Pairing an antibody with a charged site on a DUF1905 protein

The site on this bacterial DUF1905 domain-containing protein posed a problem of mixed chemistry. A loop bearing lysine, arginine and tryptophan lay alongside a patch rich in glutamate, so one antibody Fv had to accommodate both charges and a large aromatic ring. All structures and binding effects described here were computed, and none was measured in a laboratory.

The target sequence was: MNPNYSLARFTAILQKSTEKRGWTYVIWPESASFFGTRARVKVRASAEGEVFEGSFMPLGDGNHKLPLKGNFLELIEKEVGDQVSISILERLDTGPTCDIS

The starting heavy and light chains were: VH: QVQLQETGGGLVQPGGSMKISCVTSGFNLRYYYNSWVRQSPGKGLEWVAEIQNPSNGLTTYYAPSVKGRFTVSRDDSQNMVYLQMNNLRAEDTGIYYCAQKRLDDVGLLYWGQGTTVTVSS VL: DIVLTQTPLTLPVSPGQRATISCRASQSVFYFGRNLFNWYQQKPGQPPKLLVHADFKLASGVPARFSGSGSGTDFTLTIHPVEPEDFATYYCQQAKGEVETFGGGTKLEIK

The predicted pose of the binder on its target:
């Protein structure tokens, strides 16, 4: 069978920060190594077969988090604590990386 | 069709208690946070309370004016949201709206028609 | 609490003209890349209706003549051109604080 064409795939657990207005997000531990940067990276991706655009946002510990919006979570029928499969389809920004300490 | 209907308002004496309810339909409540907002001629719109969804731990937040007196709760299996109001005061008088926002949105997307609570001797 | 001050309290305009409503917050409502700030329309006998939510996005079904702008503490709702169905009261709201707050309202009236 022809495999899905993607740059990378990973699974992760949906999490939410403890702050009232914190994001719902996933963490991909290999993201900085894969992208070659700890700076923000914009992507086209899919989760549970549905395509979206998102941004890997820097964490204070050198990893990224990838937020998923509430309307998209409702579409894919997922919520905090669920496992999701993410495929990275395309990197959308190619500008110079900027190190964030 | 999305519908929210508040019930249970009425006249109550100061110091009394009242429980108001919101029946929801047409959407899956587990993907939404529930808020109570009240409105009076003297204070305009006032946010009262929020209860988050079960997967986020049913976390609650209250306005300082009602904290310790009001309790928000939800029963997603029955599509119900509740507000228990104790030790009511005249300044609690108003129209109480049930309103809904999506998990990481901040705008109150769906609103009921409101139920009137009157606290008077 | 973050206090929201709306101006003006009453705004008389004629249909076809531009209406500009201001809301000033006592503290920044910016949080990790977005302003946690909303605008609502309310007509007599009805609940508020969401018009503009975070990052100045129009709610579904809201016509393009409505727009929001601003940053941090200063926000503007613009209606251009004003249509007869737009005469109503408009409220701003912030949702950054643990305690959410609304502005006092601006009544858009026919001139």
């Amino acid at each position: 069978m022809n495999p899905n064409y993607s740059l990378a795939r990973f699974t992760a657990i949906l999490q939410k920060s403890t702050e009232k207005r914190g994001w719902t997000y996933v963490i991909w531990p290999e993201s900085a190594s894969f992208f070659g940067t700890r700076a923000r990276v914009k992507v086209r991706a899919s989760a549970e077969g549905e395509v979206f655009e998102g941004s890997f946002m820097p964490l204070g510990d050198g990893n990224h988090k990838l937020p998923l919006k509430g309307n998209f979570l409702e579409l894919i029928e997922k919520e905090v604590g669920d496992q999701v499969s993410i495929s990275i389809l395309e990197r959308l920004d190619t500008g110079p990386t900027c190190d964030i300490s | 069709q999305v519908q929210l209907q508040e019930t249970g308002g009425g006249l109550v004496q100061p110091g009394g208690s009242m429980k108001i309810s919101c029946v929801t339909s047409g959407f899956n409540l587990r993907y939404y946070y529930n808020s109570w907002v009240r409105q009076s001629p003297g204070k305009g719109l006032e946010w009262v309370a929020e209860i988050q969804n079960p997967s986020n731990g049913l976390t609650t937040y209250y306005a300082p004016s009602v904290k310790g007196r009001f309790t928000v709760s939800r029963d997603d299996s029955q599509n119900m949201v509740y507000l228990q109001m104790n030790n009511l005061r005249a300044e609690d008088t108003g129209i109480y709206y049930c309103a809904q926002k999506r998990l990481d949105d901040v705008g109150l997307l769906y609103w009921g028609q409101g139920t009137t609570v009157t606290v008077s001797s | 609490d973050i206090v929201l001050t709306q101006t003006p309290l009453t705004l008389p305009v004629s249909p076809g003209q531009r209406a500009t409503i201001s809301c000033r917050a006592s503290q920044s409502v910016f949080y990790f890349g977005r302003n946690l700030f909303n605008w609502y329309q309310q007509k007599p006998g009805q609940p508020p209706k969401l018009l503009v939510h975070a990052d100045f996005k129009l709610a579904s079904g809201v016509p393009a003549r409505f727009s929001g702008s601003g940053s941090g503490t200063d926000f503007t709702l613009t209606i251009h051109p004003v249509e007869p169905e737009d005469f109503a009261t408009y409220y701003c709201q912030q949702a950054k604080g643990e305690v959410e707050t609304f502005g006092g309202g601006t009544k858009l009236e026919i001139k």

Numbering runs sequentially along each chain. Antibody residues are marked heavy or light, and unmarked residues belong to the target. Each design was built on, and compared with, the best so far, termed the baseline.

The first design carried light F32N, replacing a CDR-L1 ring that rested on W23. Predicted target engagement was comparable to that of the starting antibody, which remained the baseline. The variant could not be placed with confidence, so the tie said little about the ring's value.

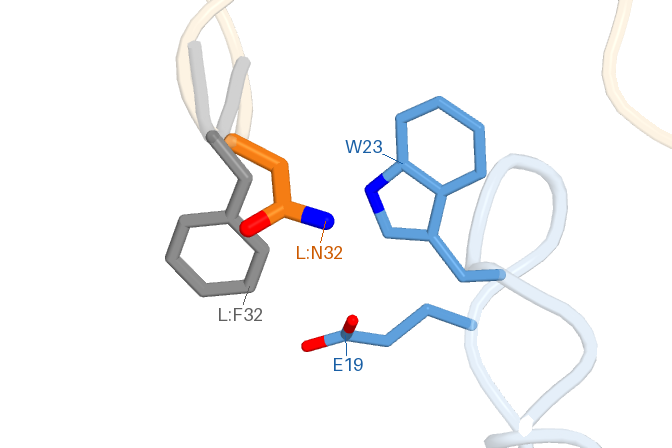
Light F32N is shown near target E19 and W23, with the old side chain gray, the new one orange and target residues blue. The close-ups each come from a single predicted structure, whose polar contacts are dashed; the description keeps to bonds found in a majority of the models.

Heavy N28K and Y31F came next, in CDR-H1, where the asparagine had no stable contact and the tyrosine lay against E74 and E77. Predicted binding improved, and both edits entered the baseline. Heavy K28 formed a salt bridge with E77, as did heavy R30, while heavy F31 extended its packing to L73 and E79. Added positive charge plausibly suited this acidic patch, although neither edit was tested alone.

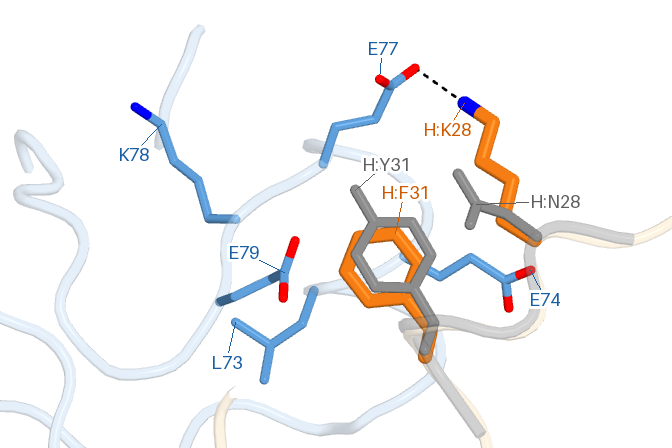
Heavy Y31F and N28K are shown with target L73, E74, E77, K78 and E79.

Heavy D104N altered a CDR-H3 aspartate that touched W23 and hydrogen-bonded to T24, including its backbone. Here the edit raised computed binding and was kept. The asparagine packed against W23 and T24 and bonded to the backbones of T24 and L68, while heavy L103 reached L73. A neutral amide can donate hydrogen bonds and costs less to bury than a carboxylate, which probably explained the gain.

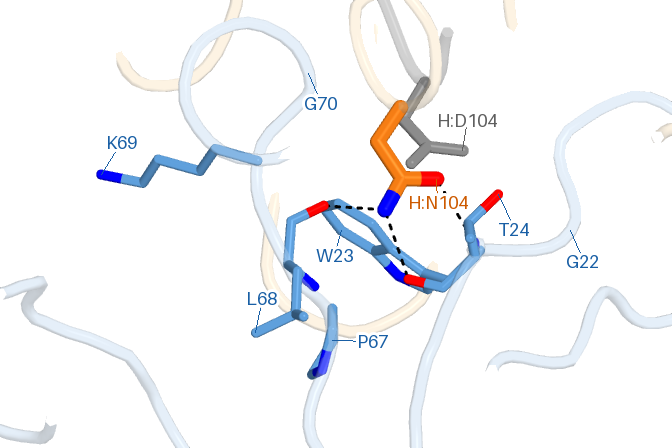
Heavy D104N is shown among target residues including W23, T24 and L68.

The following design combined heavy R102N, heavy N104F and light E100W. The arginine had contacted G70 and N71 and paired with E74, the asparagine had bonded to the target backbone, and the glutamate had paired with K20 and R21. Predicted engagement fell far below the baseline. No reliable pose emerged, and the loss of polar partners across the site was a likely cause.

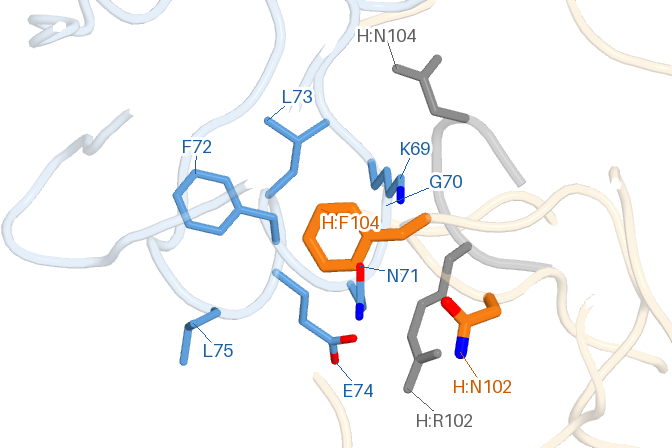
Heavy N104F and R102N are overlaid on the earlier design's pose, near target G70, N71 and E74.

Heavy Y33S and light Y31V removed two tyrosines, the former grazing K16 and R21 and the latter lying against R21. Modelled binding deteriorated sharply. The complex was too uncertain to interpret, though smaller side chains may have left the basic loop poorly supported.

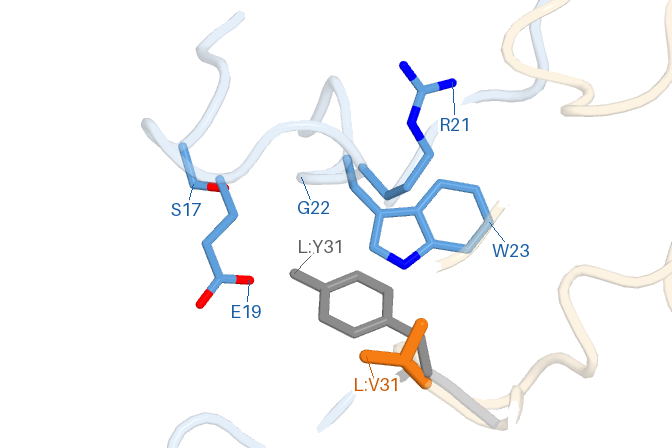
Light Y31V is overlaid on the earlier design's pose, near target E19, R21 and W23.

Heavy R30K was paired with heavy L103T. The arginine had bridged E77 and E79, and the leucine had touched L73 and made a backbone hydrogen bond with G70. Here the pair lowered predicted binding greatly. No dependable pose was obtained, but lysine may have spanned two carboxylates less well, or threonine may have been too polar beside L73.

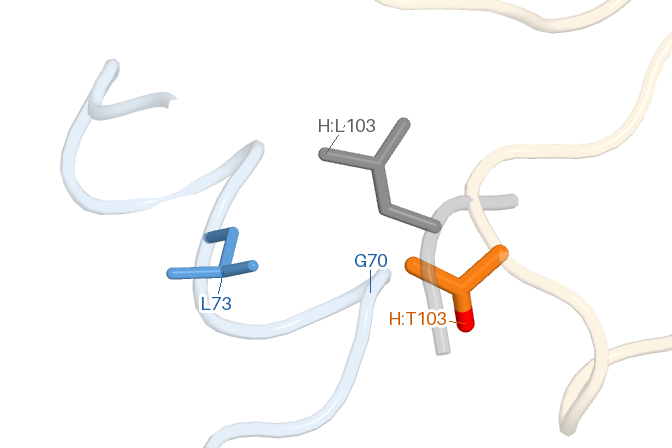
Heavy L103T is shown with target G70 and L73.

The same leucine was changed by heavy L103V, together with light R34Y, whose arginine had rested on W23. Predicted engagement improved, and this design became the baseline. The valine kept the bond to G70, although both it and heavy F31 lost touch with L73. Light Y34 packed on W23, joined by light Y31 and L36, suggesting a better enclosure for the tryptophan, though the two edits were not separated.

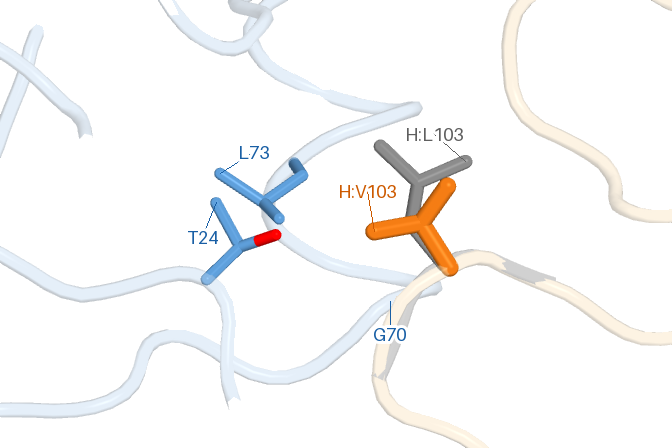
Heavy L103V is shown with target T24, G70 and L73.

Heavy D105E, light L36I and light D55G followed. The heavy aspartate had only brushed G70, the leucine had contacted R21 and W23, and the light aspartate had no lasting contact. Computed binding improved, and all three were carried forward. The longer glutamate packed on G70 and bonded to the N71 backbone, the isoleucine kept the leucine's partners, and the glycine stayed clear of the target. Heavy E50, N104 and V106 gained packing on K20, L73 and W23 respectively, while heavy V103 lost its G70 bond. The benefit may have come from an overall closer fit.

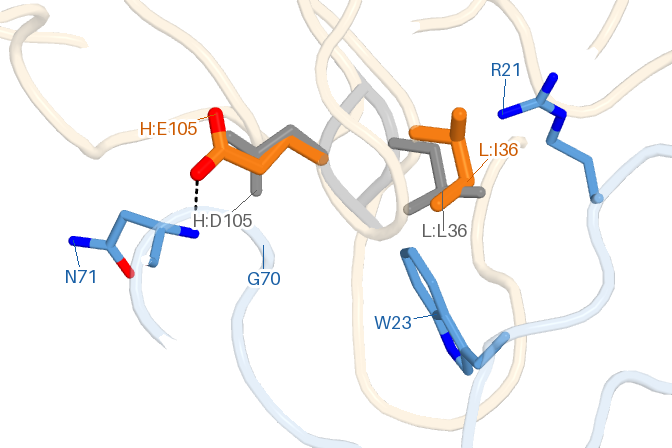
Heavy D105E and light L36I are shown with target R21, W23, G70 and N71.

Heavy N104F was then combined with light I36E. The asparagine had touched W23, T24 and L73 besides making its backbone bonds, and the isoleucine had lain against R21 and W23. Here the edits markedly lowered predicted binding. The phenylalanine retained only W23, and the glutamate scarcely reached R21. Lost hydrogen bonds and a charge replacing nonpolar packing could each have contributed.

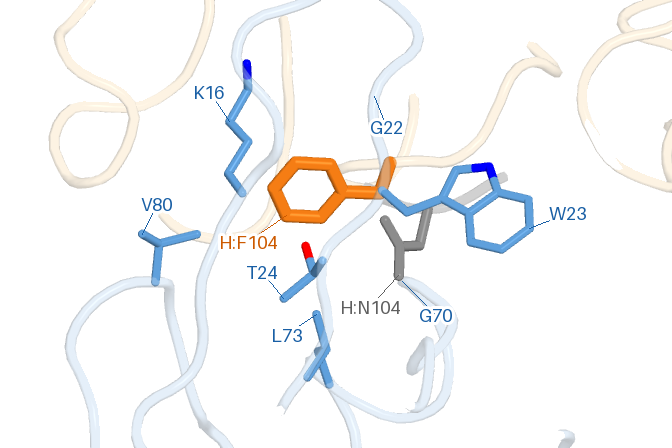
Heavy N104F is shown among target residues including W23, T24 and L73.

Another design joined heavy E50L, heavy N53R and light Y34G. The glutamate had touched K20 and paired with R21, the asparagine had skimmed E79, and the tyrosine had covered W23. Predicted engagement was greatly reduced relative to the baseline. The pose was unresolved, but giving up both a salt bridge and an aromatic contact offered a reasonable explanation.

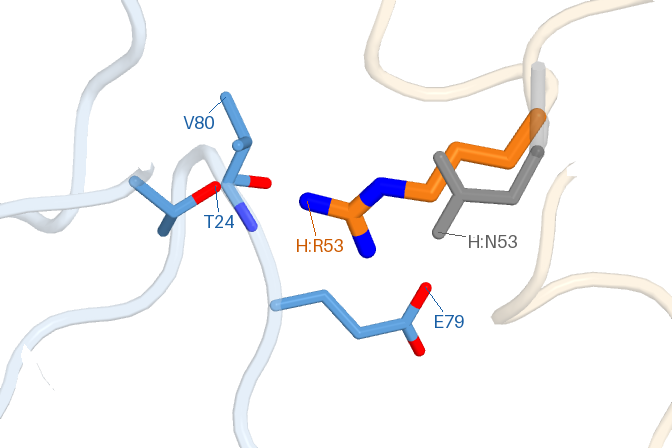
Heavy N53R is overlaid on the earlier design's pose, near target T24, E79 and V80.

Heavy Y33R and N56P changed two neighbours of K16, which the tyrosine touched faintly and the asparagine packed against. Modelled binding deteriorated. The arginine bonded to the K20 backbone but brought positive charge close to K16, while the proline contacted K16 and V80. Repulsion, or the lost hydrogen bond from heavy S55 to E79, may have outweighed the new contacts.

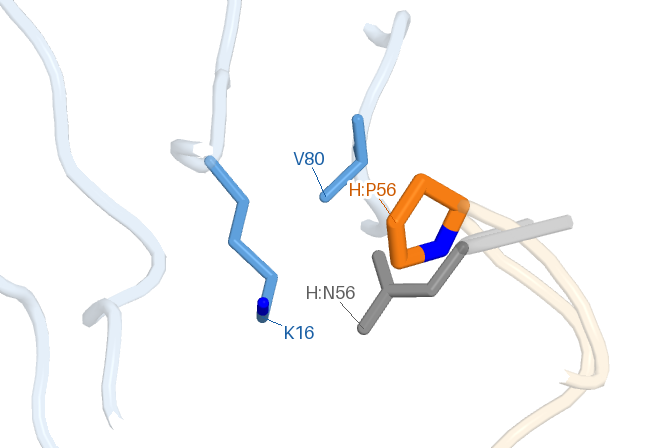
Heavy N56P is shown with target K16 and V80.

Heavy Y33E, S55N and R102N together replaced the tyrosine near K16, the serine bonded to E79 and the arginine paired with E74. Here the combination lowered computed binding severely. Without a trustworthy pose, weakened recognition of the acidic patch remained only a possible cause.

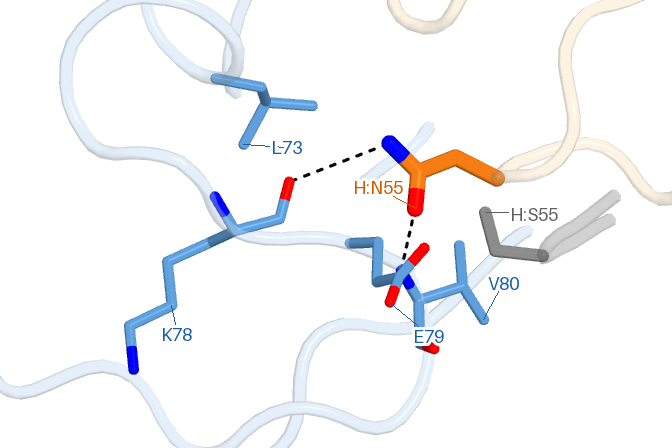
Heavy S55N is shown with target L73, K78, E79 and V80.

Heavy N56S and N104S shortened the asparagine beside K16 and the one bonded to T24 and L68. Predicted engagement was comparable, and the baseline stood. Heavy S56 made only slight contact with K16 and V80, while heavy S104 lost its packing but kept both backbone bonds. Those bonds therefore seemed to matter more than bulk at this position.

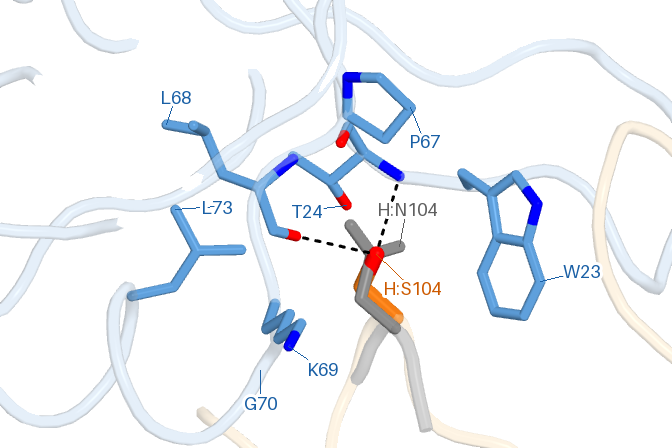
Heavy N104S is shown among target residues including T24, L68 and L73.

Heavy Y33W was combined with light Y31E and F32R. The heavy tyrosine had grazed K16, the light tyrosine had bonded to E19 and lined R21 through W23, and the phenylalanine had contacted W23, M57 and K65. Modelled binding deteriorated steeply. The tryptophan met R21, and the arginine paired with E19 while still touching W23, but the glutamate faced the like charge of E19. That repulsion and the loss of aromatic packing probably outweighed the new salt bridge.

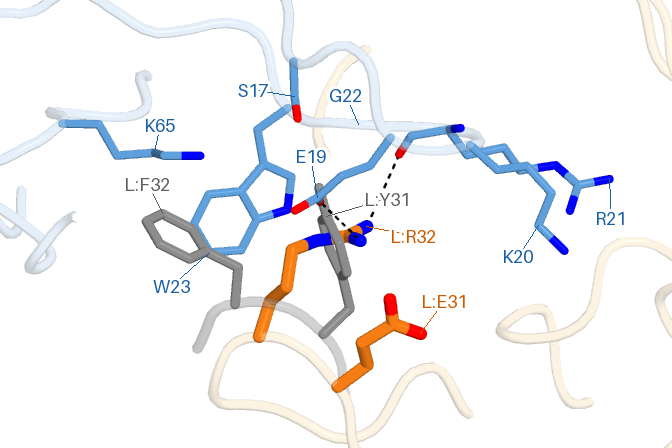
Light F32R and Y31E are shown among target residues including E19, R21 and W23.

Heavy Y32K replaced a tyrosine that both packed against and hydrogen-bonded to E74. Here a single edit lowered predicted binding greatly. The lysine did form a salt bridge with E74, but heavy E50 and N104 lost packing elsewhere. The ring apparently gave support that an exposed ion pair could not replace.

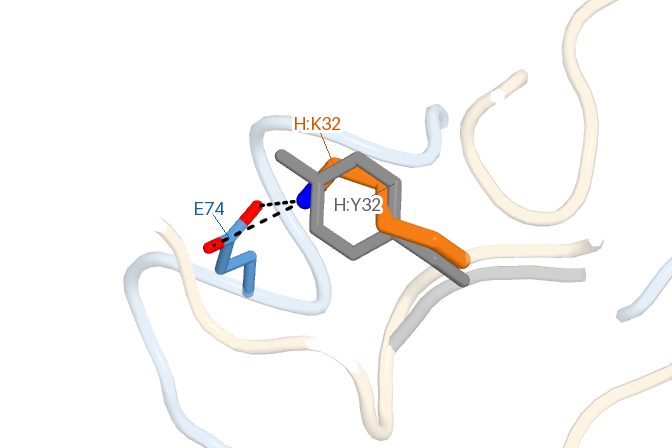
Heavy Y32K is shown with target E74.

The best design overall carried heavy N28K, Y31F, L103V, D104N and D105E with light R34Y, L36I and D55G. It was predicted to bind far better than the start, with moderate confidence in its modelled interface.

Its sequences were: VH: QVQLQETGGGLVQPGGSMKISCVTSGFKLRFYYNSWVRQSPGKGLEWVAEIQNPSNGLTTYYAPSVKGRFTVSRDDSQNMVYLQMNNLRAEDTGIYYCAQKRVNEVGLLYWGQGTTVTVSS VL: DIVLTQTPLTLPVSPGQRATISCRASQSVFYFGYNIFNWYQQKPGQPPKLLVHAGFKLASGVPARFSGSGSGTDFTLTIHPVEPEDFATYYCQQAKGEVETFGGGTKLEIK

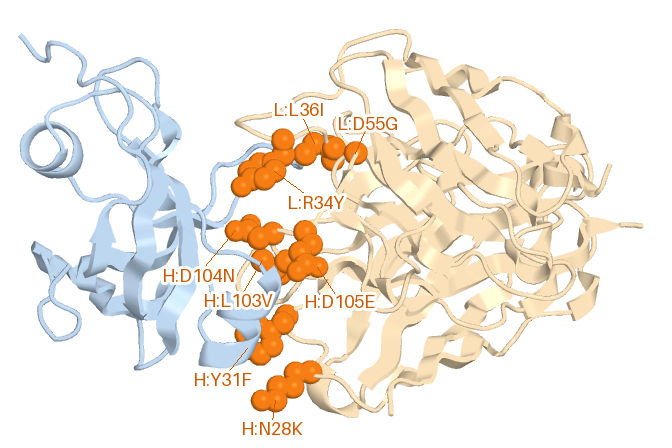
The final complex is shown with the target pale blue, the binder pale orange and side chains differing from the start as orange spheres.

Overall, the predictions favored matching each part of the site separately. The acidic patch of E74, E77 and E79 suited basic residues at heavy 28, 30 and 102, with rings at heavy 31 and 32. Opposite K20 and R21, the favored designs kept glutamates at heavy 50 and light 100. W23 suited aromatic and aliphatic cover from light 31, 32, 34 and 36, while the nearby target backbone suited a small, neutral hydrogen-bonding residue at heavy 104 and accepted glutamate at heavy 105. The predictions argued against lysine at heavy 32 and, less directly because those edits came in groups, against phenylalanine at heavy 104, replacing heavy Y33, acids at light 31 or 36, and giving up established salt bridges.